# Fitting a helical minibinder to a single-stranded DNA-binding protein

A protein surface that mixes aromatic rings, small polar groups and charges poses a double problem: a partner must cover the rings without leaving buried polar atoms short of hydrogen bonds. The single-stranded DNA-binding protein of Selenomonas ruminantium presented such a surface across its strands and adjoining loops. All structures and outcomes described here were computed, not measured.

Target sequence: MNKVCFIGNLASDVYFNIYEKNNRLTMVATVFVAVNQRISKKSNKKPAPNYIPVTAFNKLAEAMSENLHKGPKVGIHGRLQPKRWTDKDGNRRFDVGVIVSRIDFLSPKSASTGTDATTAPSDTK

Starting binder: NKELKKSLLEMLDELYDKVEEKIKKKDDDAYFIIAMGLYQLSFMIEDDEEELSEAFEEFAAQTNDYKNIALKDFKEELKAFIEFVKKI

Computed backbone of the complex, before any changes:
Amino acid sequence: MNKVCFIGNLASDVYFNIYEKNNRLTMVATVFVAVNQRISKKSNKKPAPNYIPVTAFNKLAEAMSENLHKGPKVGIHGRLQPKRWTDKDGNRRFDVGVIVSRIDFLSPKSASTGTDATTAPSDTK
Amino acid sequence: NKELKKSLLEMLDELYDKVEEKIKKKDDDAYFIIAMGLYQLSFMIEDDEEELSEAFEEFAAQTNDYKNIALKDFKEELKAFIEFVKKI
């Protein structure tokens, strides 16, 4: 089982692209979500948020691109997908990413009527 | 893979333009755009072409260290990668 859920504020605008591979068009959208950390009892300093990149495909990517902008609060459902990078010196870097299955729009500005965002369908053809 | 190459070049050009726009505005969101662009390129390039995947991984590793890279150096590395893609 690989499932993650969190709530945060959009820290960026949506970065949206369309590309073709293997005779399939893919819509892709990525956005950063700011997730607050707990305040340390010893320091009373508020730590910086965790910035988590989240990526969606196809119908969900389109919905994100049309409905989201920097600022509003969202609920994210998805799965962890780490990315590994190897530099010239052979050092490995490890970044945490999330593939989105559902987005809940938690800000009152949206006129959405649904309680759940559309699950990203298997839309391969 | 003409269509992959075309899409790749379009996404790289878009990434260049978005980063340059943020630099001109002195907007720290340039670093978010770099990271998001690299994530999306990684999904598109995933294991289809070993030479391309290796070149991209090297480019991404050099540019995904946002604490230690100047945005001017990112643009130069991105231009070099674009020229590499044009030649394959």

The starting binder laid helix 2 across the target's strands. Helix 1 ran beside target Y15, N17 and Y19, and helix 3 met target W85. Each variant was compared with the working design, the best up to that point.

## L15Y and F56L

With L15Y in helix 1 and F56L in helix 3, the binder ranked far worse. Its L15 had made a backbone hydrogen bond to target Y15, and its F56 had rested on target W85. The variant could not be placed with confidence, so contacts offered no explanation.

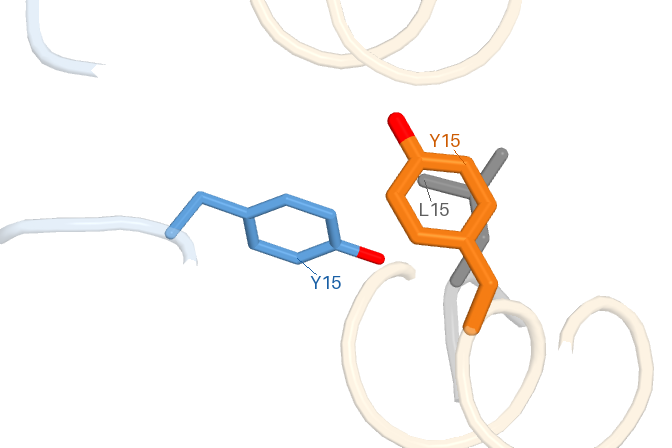
L15Y near target Y15, overlaid on the earlier pose, with the old side chain gray, the new one orange and target residues blue. Dashes in these pictures mark polar contacts in a single prediction; the discussion ignores those that don't recur across predictions.

## Q40N, M44P and Q62N

The modelled interface improved with Q40N and M44P in helix 2 and Q62N in helix 3. The shorter binder N40 kept glutamine's hydrogen bonds to target N17, T30 and the Y15 backbone, suggesting that a compact amide suited this polar patch. Like methionine, binder P44 touched target Y19 and made a backbone hydrogen bond to K21. Binder N62 only grazed target K88, while binder E14 gained a hydrogen bond to target N17. No substitution could be credited alone, and all three entered the working design.

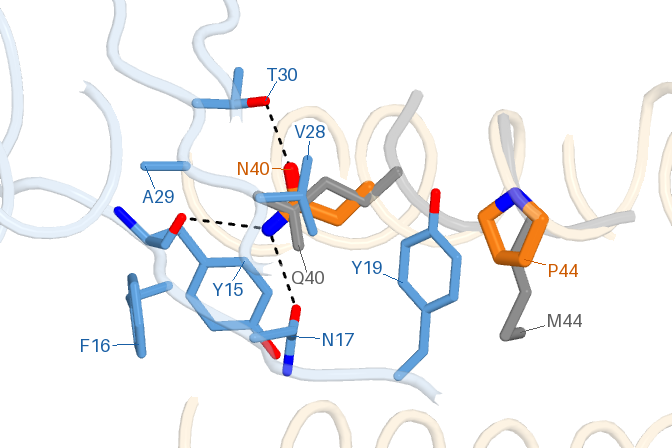
Q40N and M44P beside target Y15, N17, Y19, V28 and T30.

## K18R, F32N and N40A

Combining K18R, F32N and N40A produced a far worse ranking. Binder R18, in helix 1, still lay against target Y15. In helix 2, N32 kept contact with target F32 but lost A11, S12 and Y51, while A40 touched target Y15 without any of the amide's hydrogen bonds. Either loss could have contributed.

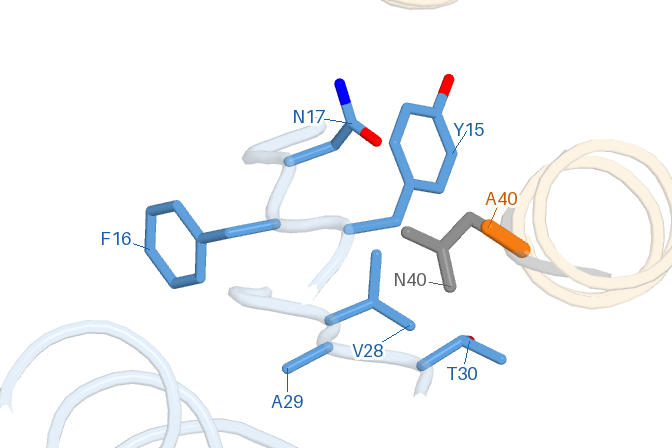
N40A among target Y15, N17, V28 and T30.

## S7L and E57T

The binder carrying S7L and E57T was predicted to bind far worse. In helix 1, L7 still met target Y19 but lacked serine's hydrogen bond to the target E20 backbone, and nearby binder E3 and L4 lost contacts. Leucine's bulk may have displaced the helix. Binder position 57, in helix 3, was peripheral before and after.

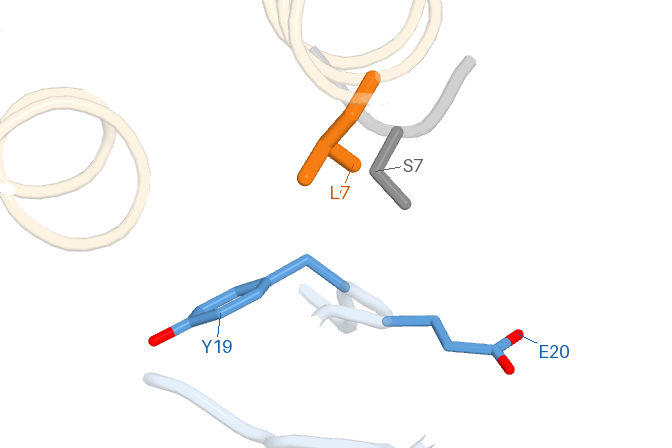
S7L beside target Y19 and E20.

## L15N and N40D

The modelled interface deteriorated sharply with L15N and N40D. Binder N15 gained a hydrogen bond to target N17, while binder E14 lost its own. Binder D40 still bonded to target N17 and T30, but no longer to the Y15 backbone. Aspartate lacks asparagine's side-chain hydrogen donor, and sheltering its charge may have added a cost.

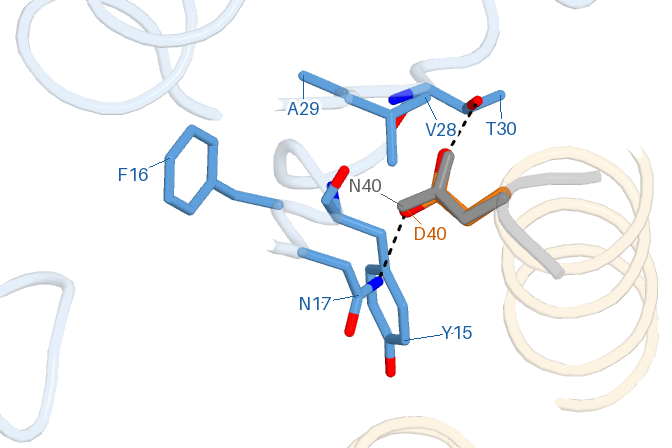
N40D among target Y15, N17, V28 and T30.

## E3T and A35W

E3T and A35W left the ranking about the same, and neither was kept. Threonine, early in helix 1, removed a like-charge pairing with target E20 but gave up a hydrogen bond to the target N23 backbone. In helix 2, tryptophan retained alanine's contact with target F32 and also reached D95, suggesting room for bulk but little reward.

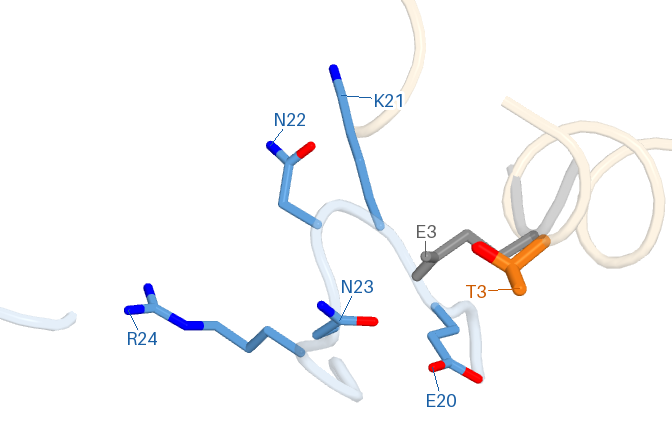
E3T beside target E20 and N23.

## E3K and D47G

Predicted binding was essentially unchanged by E3K and D47G, so the working design stood. Binder K3 formed a salt bridge with target E20 and lost contact with N23. The loop substitution removed only a faint contact with target K21. Water may have competed with the new charge pair, limiting its value.

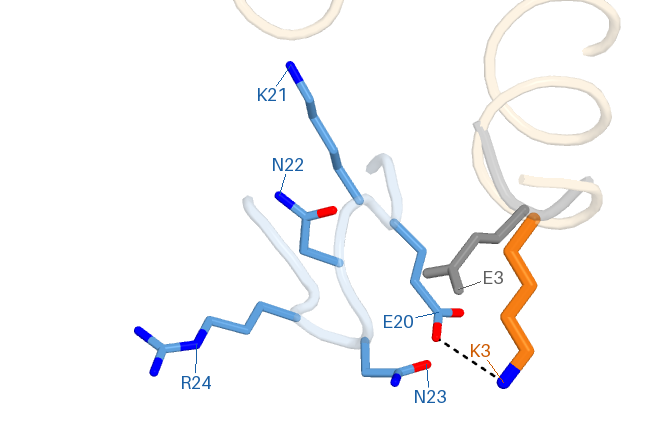
E3K beside target E20 and N23.

## E14P and N40M

The variant with E14P and N40M ranked far worse. Binder M40 spread over target Y15, N17, V28, A29 and T30, but replaced hydrogen bonds with packing alone. Binder P14 lost the bond to target N17, and proline, lacking a backbone NH, could also have distorted helix 1.

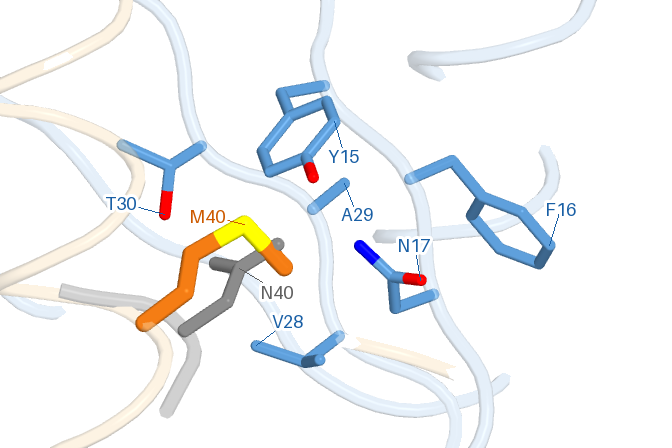
N40M among target Y15, N17, V28, A29 and T30.

## Y39N and N64G

With Y39N in helix 2 and N64G in helix 3, the binder was predicted to bind better, and both joined the working design. Binder Y39 had lain against target T30, P53, K83 and W85. Asparagine instead hydrogen-bonded to target T30, T55 and K83, plausibly matching their hydroxyl and amino groups better than a ring did. Binder G64 merely brushed target W85. However, binder D28 and D65 also gained salt bridges to target K70 and R93, respectively, so the benefit could not be assigned to N39 alone.

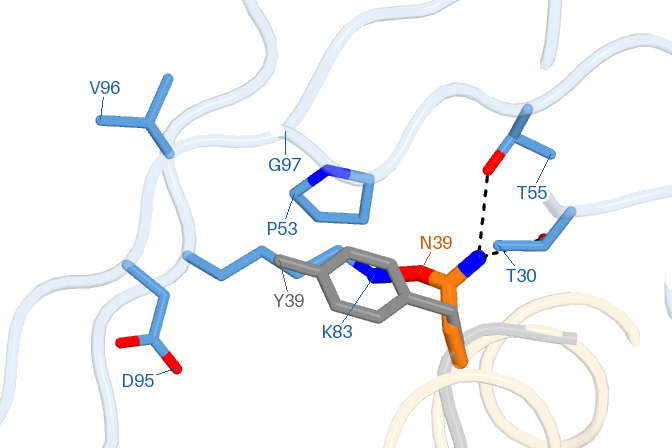
Y39N beside target T30, P53, T55 and K83.

## S7D and L15R

S7D and L15R, both in helix 1, made the modelled interface far worse. Binder D7 preserved serine's contacts but brought negative charge near target E20. Binder R15 stayed against target Y15 without the backbone hydrogen bond, and binder M11 lost target Y19. The helix may have accommodated these charges poorly.

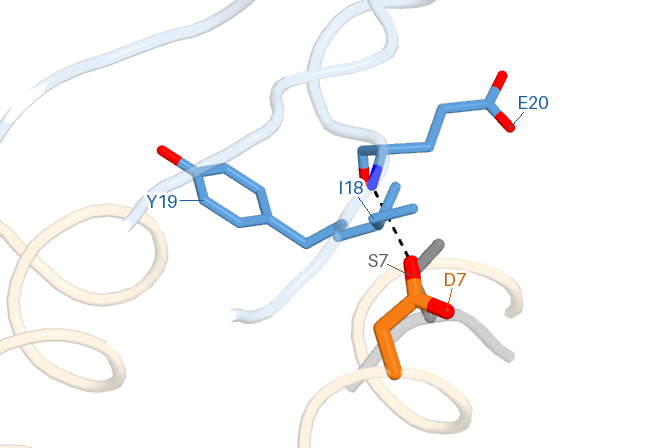
S7D beside target I18, Y19 and E20.

## E3R, E14D and A35K

The ranking hardly moved with E3R, E14D and A35K, which were not retained. Binder R3 and K35 formed salt bridges with target E20 and D95, respectively, and binder D14 switched its hydrogen bond from target N17 to Y15. The bridge from binder D28 to target K70 disappeared. Added charge pairs again brought no net gain.

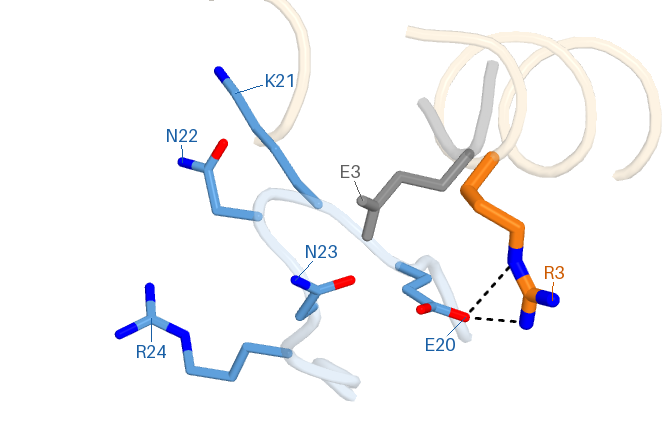
E3R beside target E20 and N23.

## E14T and A61G

E14T and A61G gave a similar ranking and left the working design unchanged. Binder T14 lost the hydrogen bond to target N17. In helix 3, glycine exchanged alanine's packing on target D87 for glancing contacts along that stretch. Neither original contact appeared essential.

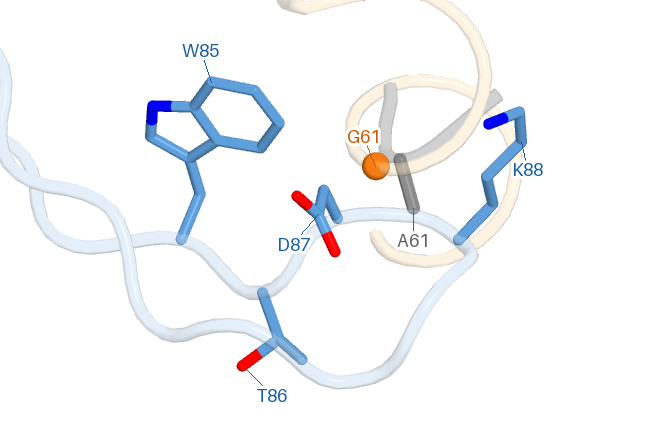
A61G beside target W85, T86, D87 and K88.

## F32M and K86E

The modelled interface held about level with F32M and K86E, and neither was adopted. Binder M32 lost target A11 and S12 but kept F32 and Y51. Since the asparagine tried earlier had also lost Y51, nonpolar coverage of both rings may have been what mattered. Binder position 86, in helix 4, had no lasting target contact either way.

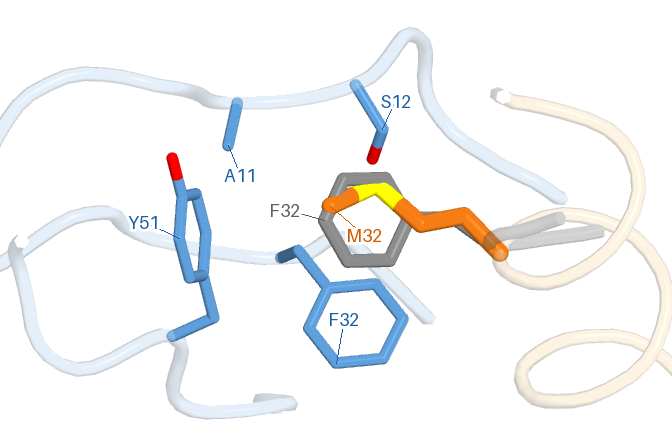
F32M beside target A11, S12, F32 and Y51.

## L15V, D29E and E46Q

Together, L15V, D29E and E46Q ranked worse. The smaller binder V15 kept the backbone hydrogen bond to target Y15 but no longer packed against it. In the binder's loops, E29 preserved the salt bridge to target K70, whereas neutral Q46 lost the bridge to target K125 and the backbone hydrogen bond to K21. The changes at 15 and 46 were both plausible causes.

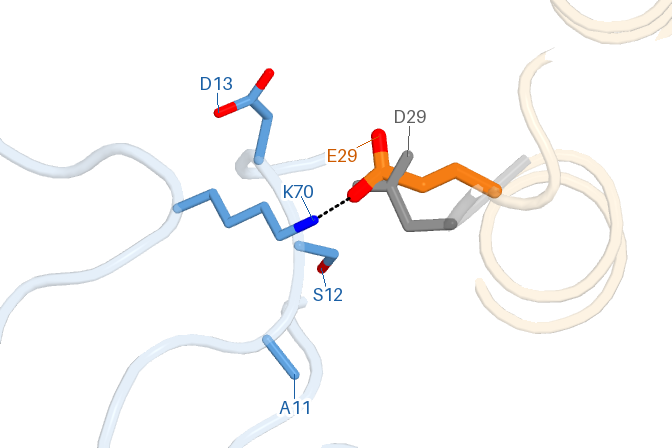
D29E beside target D13 and K70.

## E46L and D48L

Predicted binding was worse with the loop substitutions E46L and D48L. Neither leucine held a target contact. Binder D48 had only skimmed target K21, whereas E46 had engaged both K21 and K125. As with glutamine, losing the carboxylate at 46 was a likely contributor.

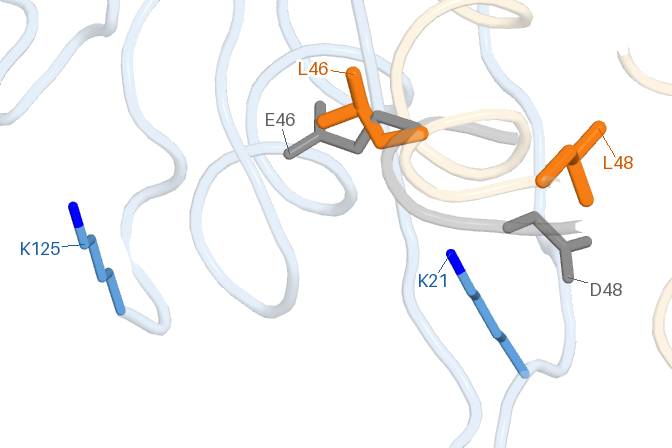
E46L and D48L near target K21 and K125.

## E3L, E14I and F43W

E3L, E14I and F43W made little difference to the ranking and were not kept. Binder L3 still touched target E20, and I14 traded the hydrogen bond to target N17 for packing on Y15. In helix 2, W43 retained target T55, F57 and I99 while exchanging V28 for Y19. This largely nonpolar patch seemed to accept either ring.

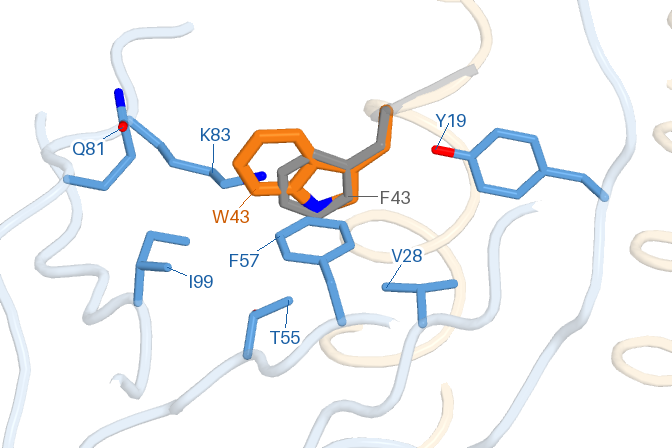
F43W among target Y19, V28, T55, F57 and I99.

## The resulting design

The best design carried Y39N, Q40N, M44P, Q62N and N64G. It ranked far better than the starting binder, with a confidently predicted interface.

Final binder: NKELKKSLLEMLDELYDKVEEKIKKKDDDAYFIIAMGLNNLSFPIEDDEEELSEAFEEFAANTGDYKNIALKDFKEELKAFIEFVKKI

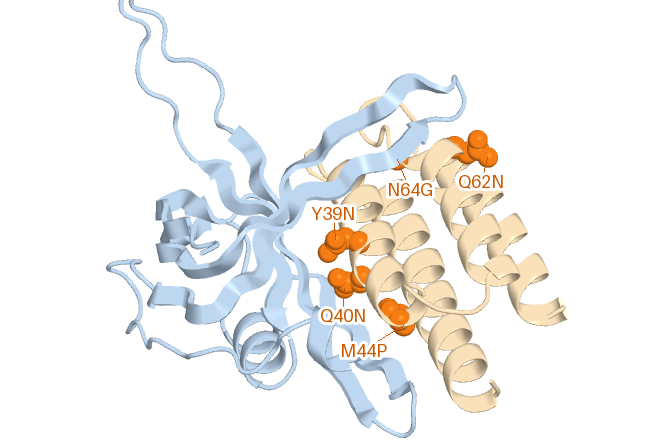
The final complex, with the target pale blue, the binder pale orange and side chains differing from the start as orange spheres.

## What this target wants from a binder

Because substitutions came in groups, the preferences at single positions remain inferences. The predictions favor a helix with small, neutral amides at binder positions 39 and 40, bonding to target T30, T55, K83, N17 and the Y15 backbone. Around them, they favor nonpolar cover: phenylalanine or methionine at binder 32 over target F32 and Y51, and an aromatic ring at binder 43 against target F57 and I99. Binder M11, M36 and P44 completed the modelled packing.

Toward the edges, the predictions favor binder S7 beside target Y19 and E20, binder L15 against target Y15, and an acidic binder residue 46 near target K21 and K125. Binder positions 3, 14 and 35 tolerated varied side chains, but extra bulk or salt bridges brought no evident gain. The models argue against alanine, aspartate or methionine at binder 40, bulk or negative charge at 7, replacing the leucine at 15, and proline at 14 within helix 1.